# Fitting an antibody Fv to a Bacillaceae hydrolase

The target is an alpha/beta hydrolase from Bacillaceae, possibly just one domain of it: MRIEKYKVETPKGTLQYNISGNGKPNIVLINGGSGPIEGWMKILPAISESSSVFSYNRFGVAGSDKPKESQDGFNIVNTLREALTSVGFKPPFLLAGHS

The starting binder is an antibody Fv: VH: DVQLQESGPSLVKPSQTLSLTCSVTGDSFKPEAYSWIRKFPGNRLEYMGYVTYIGRTYYNPSLKSRISITRDTSKNQYYLDLNSVTTEDTATYYCANPNLEYWGQGTLVTVSA VL: DIVLTQSPATLSVTPGNSVSLSCRASQSVDDYFHWYQQKSHESPRLLIKYLDEQSSGIPSRFRGRGRGTRFRLSINSVETEDFGMYFCQQDFDDVDTFGGGTKLEIK

Computed backbone of the complex, before any changes:
Amino acid sequence: MRIEKYKVETPKGTLQYNISGNGKPNIVLINGGSGPIEGWMKILPAISESSSVFSYNRFGVAGSDKPKESQDGFNIVNTLREALTSVGFKPPFLLAGHS
Amino acid sequence: DVQLQESGPSLVKPSQTLSLTCSVTGDSFKPEAYSWIRKFPGNRLEYMGYVTYIGRTYYNPSLKSRISITRDTSKNQYYLDLNSVTTEDTATYYCANPNLEYWGQGTLVTVSA
Amino acid sequence: DIVLTQSPATLSVTPGNSVSLSCRASQSVDDYFHWYQQKSHESPRLLIKYLDEQSSGIPSRFRGRGRGTRFRLSINSVETEDFGMYFCQQDFDDVDTFGGGTKLEIK
């Protein structure tokens, strides 16, 4: 499966993302550490069949910009909110993560 | 800065399609979602829907059988089509960026025989 | 749909005095709650985003707060340029909704 990647600008830099599917709920995939979008490729077809799924590369990963500030949890969450808003991906969210 | 401008006819007859264009300009154009909002006489605001840069759409359920929002990313233009209009659709129509932070100047559309 | 109810419908104030505008949501919208100003013949302008964050270029006399389903916009020491319409808005789900507005007018 090839995962199309798009770019979204945030106040802290540009991030790569994918949105797959067009259903509900809106699912946000949270990568641990430096994991790229492709880390989800095995399950993405199945979960996007009935829902909309957002995934992204954090700052410093793949084609996303290098971080301009520390990547603590507060900064990561704020950046994520900015990106989701810009691409029109609205709550309520189902959050899914690994590790 | 991002600047938005609505354009289209100011008068539409009942049963016709209302078609508007939002032109997006600025030094820092961002590939993001854009919304259409309208303001009725009497100051009531109604969110109509949005289209994303990658072409995903959402429509207010109250309009979903009549509304279409599309885009042409090569022209940085976003389009609203509202079918089968009635006098109840007389309003000022706005486009806006995702946070509704930047709004166009608005265009008054009157639906009248 | 999430219904936003604004009160009062009209608020008369002498410049220099402070006012508070109310908005109530029919259900929780978390912090996806915002305030807009619209003056005659102008487009709406975002004042406060996410409950209490001032938008860029907004004077500090505009302050938002809220909890649960009850939200307020305060304007300290109202200036003559502040008169106009004020709307609350939520974008917690795909159906954004706006309150009916409060008209702030000179007393």
């Amino acid at each position: 499966m090839r995962i199309e990647k798009y770019k979204v600008e945030t106040p802290k830099g540009t991030l790569q993302y994918n949105i797959s599917g067009n259903g509900k709920p809106n699912i946000v995939l949270i990568n641990g550490g430096s994991g790229p979008i492709e880390g989800w490729m095995k399950i993405l077809p199945a979960i996007s069949e009935s829902s909309s799924v957002f995934s992204y590369n954090r700052f410093g990963v793949a084609g996303s910009d290098k971080p301009k500030e520390s990547q603590d949890g507060f900064n990561i969450v704020n950046t994520l909110r900015e990106a989701l808003t810009s691409v029109g991906f609205k709550p309520p969210f189902l959050l899914a993560g690994h590790s | 800065d991002v600047q938005l401008q609505e354009s289209g006819p100011s008068l539409v007859k009942p049963s016709q399609t209302l078609s508007l264009t939002c032109s997006v300009t600025g030094d820092s154009f961002k590939p993001e979602a854009y919304s259409w909002i309208r303001k009725f006489p009497g100051n009531r605001l109604e969110y109509m829907g949005y289209v994303t840069y990658i072409g995903r759409t959402y429509y207010n359920p109250s309009l979903k059988s009549r509304i279409s929002i599309t885009r042409d990313t090569s022209k940085n233009q976003y389009y609203l089509d509202l079918n089968s209009v009635t006098t109840e659709d007389t309003a000022t129509y706005y486009c806006a960026n995702p946070n509704l932070e930047y709004w166009g100047q608005g265009t008054l559309v009157t639906v009248s025989a | 749909d999430i219904v936003l109810t604004q009160s009062p419908a009209t608020l008369s104030v002498t410049p220099g005095n402070s006012v508070s505008l109310s908005c109530r949501a029919s259900q929780s919208v978390d912090d996806y709650f915002h305030w807009y100003q619209q003056k005659s013949h102008e487009s709406p302008r975002l004042l406060i985003k996410y409950l209490d964050e001032q938008s860029s270029g907004i004077p500090s006399r505009f302050r938002g707060r809220g909890r649960g389903t009850r939200f307020r916009l305060s304007i300290n020491s109202v200036e003559t340029e502040d008169f106009g319409m004020y709307f609350c808005q939520q974008d917690f789900d795909d159906v954004d909704t706006f309150g009916g507005g409060t008209k702030l007018e000179i007393k």

The site spans a helix (R81, E82, T85 to V87), neighboring strands (Y6 to E9, Y17, I19, S52) and loops that include G21, N22, K24, G88 and K90 to F93. Binder residues are always marked heavy or light, and unmarked residues belong to the target. Numbering runs sequentially along each chain. All structures and binding effects here are computed rather than measured, and may be mistaken.

## Trial 1

The substitutions are heavy P31->N, heavy P98->G and light D93->N. The original residues only graze the target: the first at K7, the second at T85 and S86, the third at K90 and P91.

With these in place, the binder is predicted to outbind the starting design, and it becomes the current lead. Heavy N31 rests against Y6 and Y17 and hydrogen-bonds to Y17 and the K7 backbone, while the other two positions stay peripheral. Unlike proline, asparagine has a backbone NH to donate, which may help, though no substitution is tested alone.

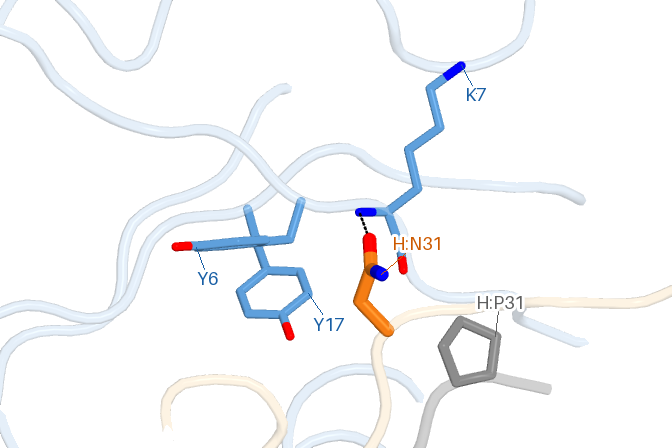
Heavy P31->N beside Y6, K7 and Y17, with the old side chain gray, the new one orange and target residues blue. Dashes in these pictures mark polar contacts in a single prediction; the text goes by what most predictions agree on, which may be fewer bonds.

## Trial 2

Heavy N99->S, light Y32->K and light D96->N replace, respectively, a contact with T85, a ring against R81 and P91, and a salt bridge to K90.

A quick computed pass suggests they hurt binding badly, leaving no reliable pose. Adding positive charge and removing negative charge near R81 and K90 is a plausible cause.

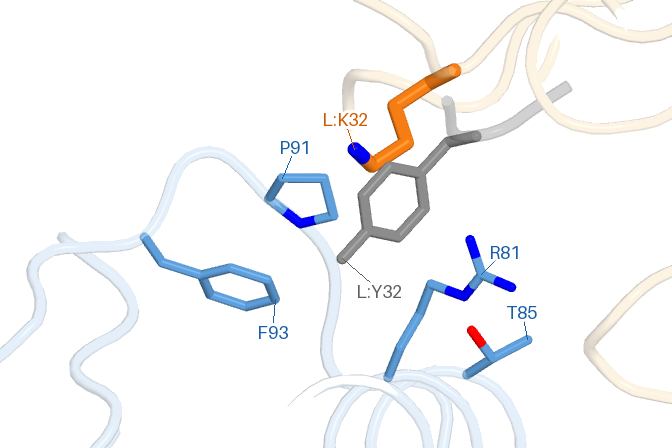
Light Y32->K with R81, T85, P91 and F93.

## Trial 3

This trial combines heavy N31->Y, heavy G98->S and light Y32->V. Heavy N31 bonds to K7 and Y17, heavy G98 skims T85 and S86, and light Y32 lies against R81 and P91.

The computed result is far weaker binding, with no trustworthy placement. Crowding at the strand or loss of the light-chain ring could be responsible.

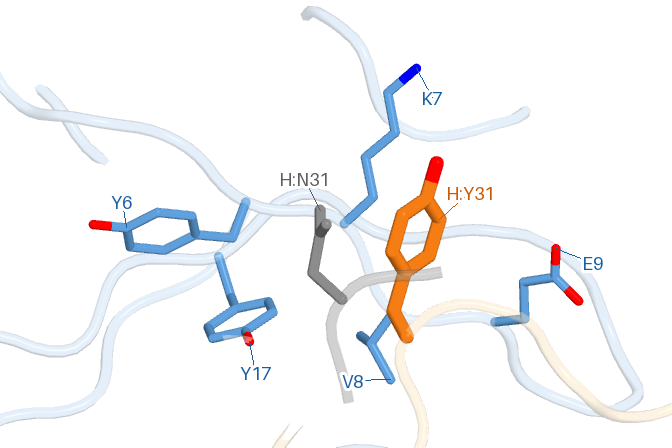
Heavy N31->Y with Y6 through E9 and Y17.

## Trial 4

Heavy Y53->F removes a hydroxyl from a ring touching Y6. Light D31->N and light D94->N neutralize the partners of R81 and K24.

When these are applied, modelled binding weakens. Heavy F53 still meets Y6, but both salt bridges disappear, making lost charge the likelier explanation.

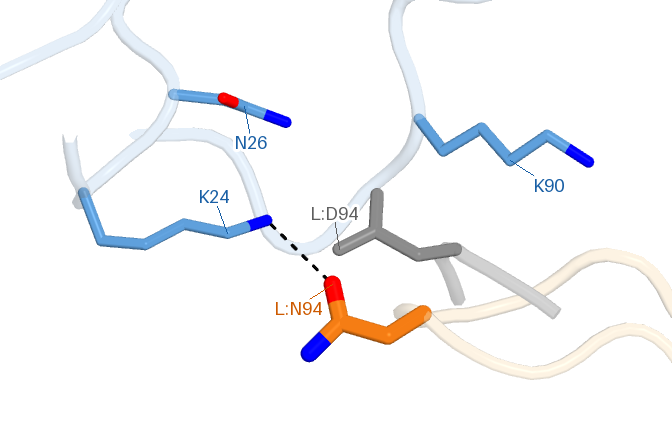
Light D94->N with K24, N26 and K90.

## Trial 5

Heavy E32->L puts a hydrophobic side chain where glutamate leans on S86.

Given this substitution, the model expects greatly diminished binding. Leucine keeps the S86 contact, but neighboring heavy N31 loses its Y6 packing and the bonds from its backbone to K7 and Y17. Leucine may unsettle how the loop sits.

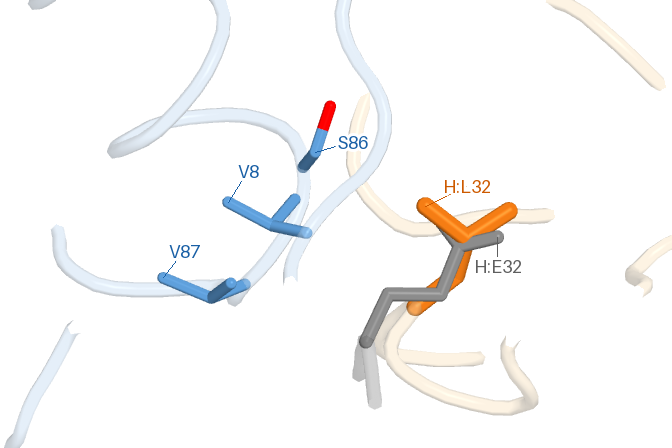
Heavy E32->L with V8, S86 and V87.

## Trial 6

Light D31->N, on its own this time, changes the aspartate paired with R81.

With it in place, the binder is predicted to roughly match the current lead, which is retained. Asparagine only brushes R81, so this salt bridge looks dispensable. Suspicion for trial 4 shifts toward light D94->N.

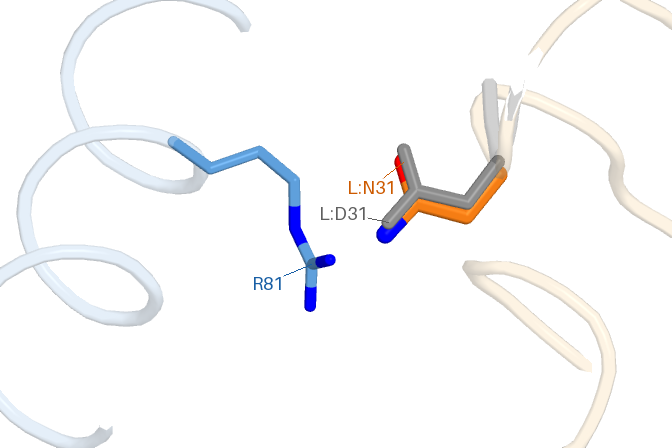
Light D31->N beside R81.

## Trial 7

Heavy R56->P replaces an arginine bonded to N22 and the G21 backbone. It comes with light D31->N at the R81 bridge and light F92->M at the P91 contact.

A quick prediction says the set hurts binding severely, and no convincing pose emerges. Proline is a reasonable suspect, since it cannot supply arginine's hydrogen bonds and constrains the backbone, but methionine may contribute.

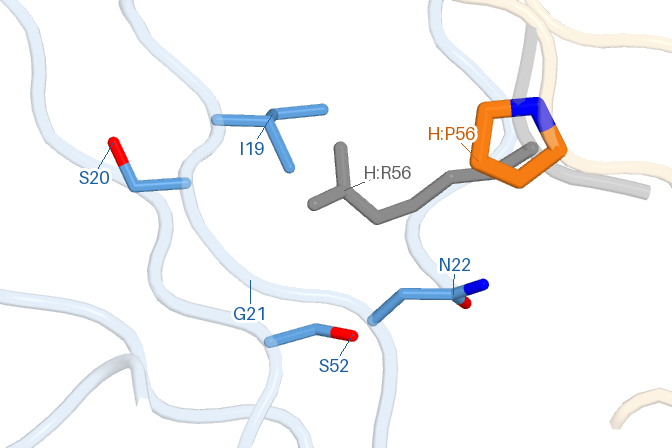
Heavy R56->P with I19 through N22 and S52.

## Trial 8

Light D94->W trades the salt-bridge partner of K24 for a large aromatic.

Computed binding is much weaker, and the binder cannot be placed with confidence. Lost charge, added bulk or both could explain this.

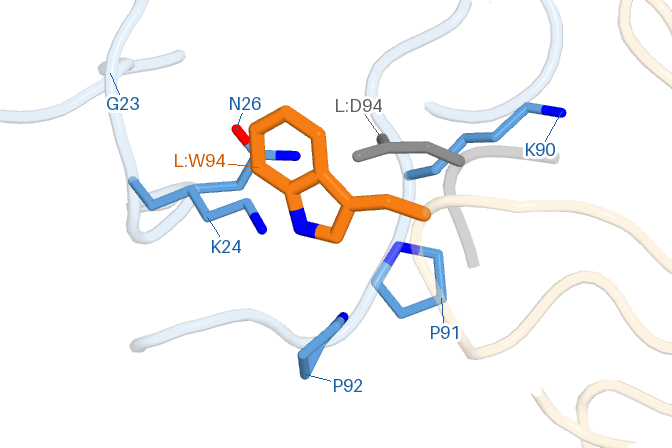
Light D94->W with nearby K24, N26, K90 and P91.

## Trial 9

Heavy I54->S shortens a side chain nestled against Y6 and I19. Light F92->D replaces the ring on P91, and light D94->S removes the acid facing K24.

When all three are applied, binding is expected to weaken. Heavy S54 and light D92 make only glancing contact, light S94 has no stable partner, and heavy R56 loses its N22 bond. Both hydrophobic packing and charge pairing probably suffer.

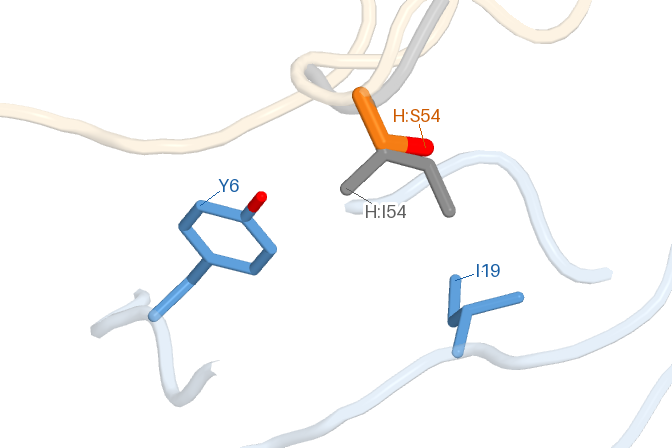
Heavy I54->S with Y6 and I19.

## Trial 10

Heavy N99->V, light D31->I and light F92->G alter the T85 contact, the R81 salt bridge and the P91 packing, respectively.

Given these, the model expects diminished binding. Heavy V99 touches T85 and S86, and light I31 lies along R81, but light G92 hardly reaches P91 and P92. Losing the ring may outweigh the new packing.

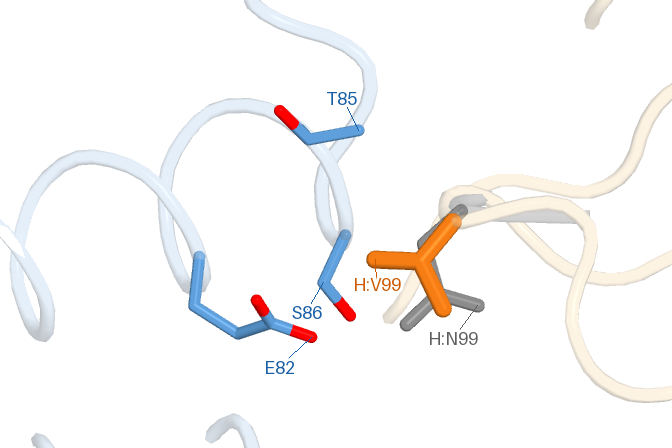
Heavy N99->V with E82, T85 and S86.

## Trial 11

Light N93->V changes a residue in marginal contact with K90 and P91.

With valine in place, the binder is predicted to underperform the current lead. Valine settles against P92, but adjacent light D94 loses its bridge to K24. The small hydrophobic gain apparently costs a more valuable interaction.

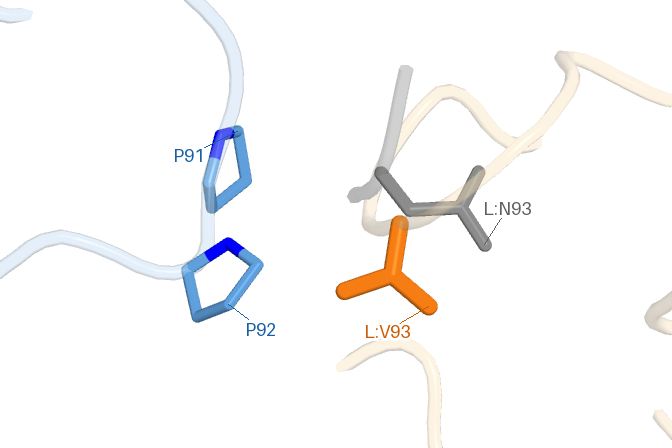
Light N93->V with P91 and P92.

## Trial 12

Light D94->V swaps the acid paired with K24 for a compact hydrophobic residue.

On a quick computed pass, it seems to hurt binding greatly, with no dependable pose. Since valine fares as poorly as tryptophan, bulk alone is an unlikely cause. Aspartate's charge, and perhaps its fit in the loop, appears to matter.

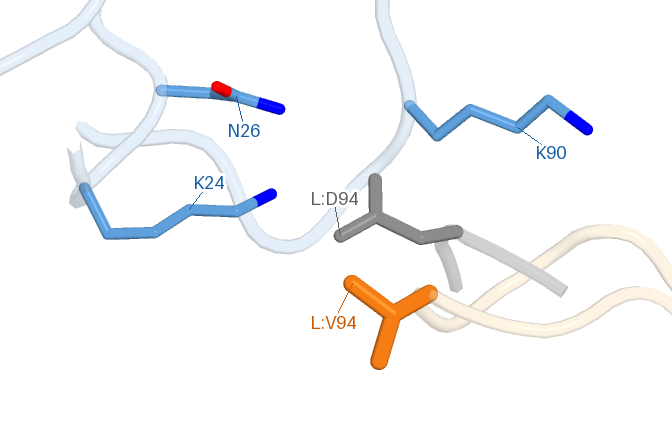
Light D94->V laid onto the earlier design's pose, with K24, N26 and K90.

## Trial 13

Light D91->N neutralizes an aspartate at the fringe of T85, K90 and P91.

The computed result is tighter binding, and this becomes the current lead. Asparagine makes the same faint contacts, so they do not explain the gain.

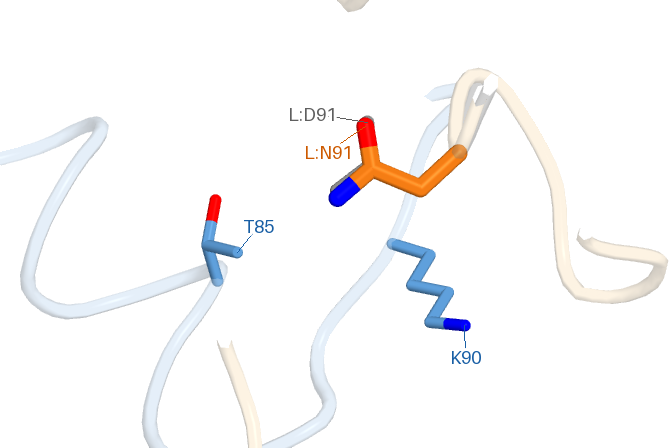
Light D91->N with T85 and K90.

## Trial 14

Heavy Y50->F removes the hydroxyl bonded to the G88 backbone, heavy Y53->Q replaces a ring on Y6, and light E53->H removes a negative charge close to E82.

When these are applied, predicted binding weakens sharply. Heavy F50 touches G88 without bonding, heavy Q53 finds no lasting partner, and light H53 grazes F74 and N78. Heavy N31 and heavy I54 also lose strand contacts. Together these losses probably swamp any relief from charge repulsion.

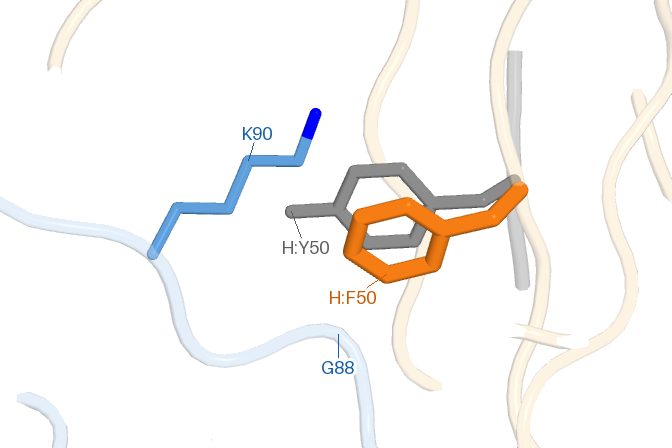
Heavy Y50->F with G88 and K90.

## Trial 15

Heavy N31->P restores proline where asparagine engages Y6, K7 and Y17. Heavy R56->K changes the partner of N22, and light F92->Y adds a hydroxyl to the ring on P91.

Given this set, the model expects much poorer binding. Heavy P31 keeps only a backbone bond to Y17, heavy K56 bonds to the G21 backbone, and light Y92 stays on P91. Losing the K7 bonds is a likely cost, mirroring trial 1, although lysine may share the blame.

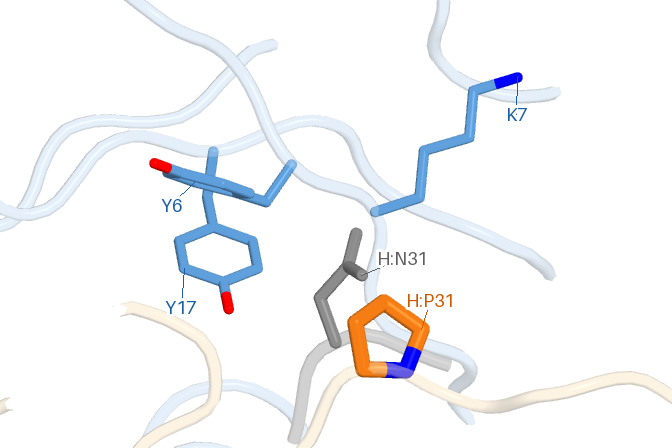
Heavy N31->P with Y6, K7 and Y17.

## Trial 16

Heavy E32->R, heavy Y53->A and light F92->Y change residues resting on S86, Y6 and P91, respectively.

With these in place, the binder is predicted to outbind the current lead, and replaces it. Heavy R32 hydrogen-bonds to S86 and the E9 backbone, heavy A53 pairs backbone to backbone with V87, and light Y92 covers P91 and P92. Heavy Y47 gains a bond to K90, while heavy N31 gives up its Y6 contact and backbone pairing with K7. A closer hold on the helix may repay those losses, but the credit belongs to the set.

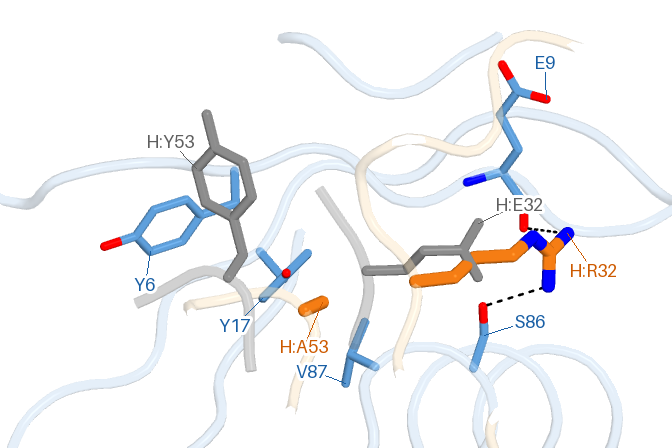
Heavy E32->R and heavy Y53->A with Y6, E9, Y17, S86 and V87.

## Trial 17

Heavy S28->R changes a serine bonded to E9. Heavy R56->G removes a side chain engaging G21, N22 and S52, and light Y50->L replaces a tyrosine that lies on R81 and bonds to T85.

A quick prediction suggests these hurt binding. Heavy R28 forms a salt bridge with E9, but heavy G56 has no consistent contact and light L50 scarcely meets R81. The new bridge seems too little compensation.

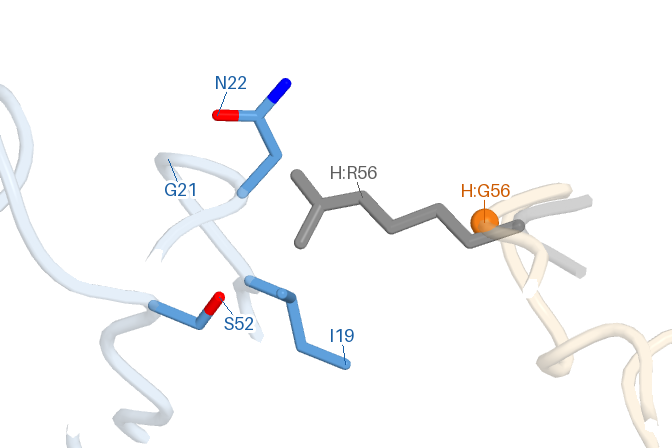
Heavy R56->G with I19, G21, N22 and S52.

## What this target wants

The best design comes from trial 16 and is predicted to bind far better than the start. It carries heavy P31->N, E32->R, Y53->A and P98->G, plus light D91->N, F92->Y and D93->N.

Its sequence is: VH: DVQLQESGPSLVKPSQTLSLTCSVTGDSFKNRAYSWIRKFPGNRLEYMGYVTAIGRTYYNPSLKSRISITRDTSKNQYYLDLNSVTTEDTATYYCANGNLEYWGQGTLVTVSA VL: DIVLTQSPATLSVTPGNSVSLSCRASQSVDDYFHWYQQKSHESPRLLIKYLDEQSSGIPSRFRGRGRGTRFRLSINSVETEDFGMYFCQQNYNDVDTFGGGTKLEIK

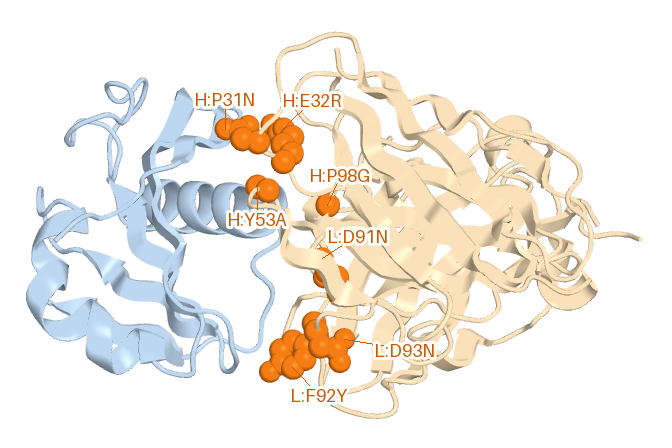
The whole final complex, with the target pale blue, the binder pale orange and side chains that differ from the start as orange spheres.

The predictions most clearly favor aspartate at light 94, facing K24, and asparagine over aspartate at light 91. Charge has to be judged site by site, since the bridge from light D31 to R81 appears optional. At heavy 32, long polar side chains fare better than leucine.

Combined substitutions give more tentative guidance. They favor hydrogen bonds to the target's backbone: heavy N31 to K7, heavy R32 to E9, heavy Y50 to G88, a small heavy A53 to V87, and heavy R56 to G21. They also favor a hydrophobic heavy 54 against Y6 and I19, aromatic rings at light 32 and light 92 over P91, tyrosine at light 50 beside T85, and an acid at light 96 for K90.

The modelled results argue against proline at heavy 31 or heavy 56, stripping those light-chain rings, and gaining hydrophobic contact at the expense of the K24 salt bridge.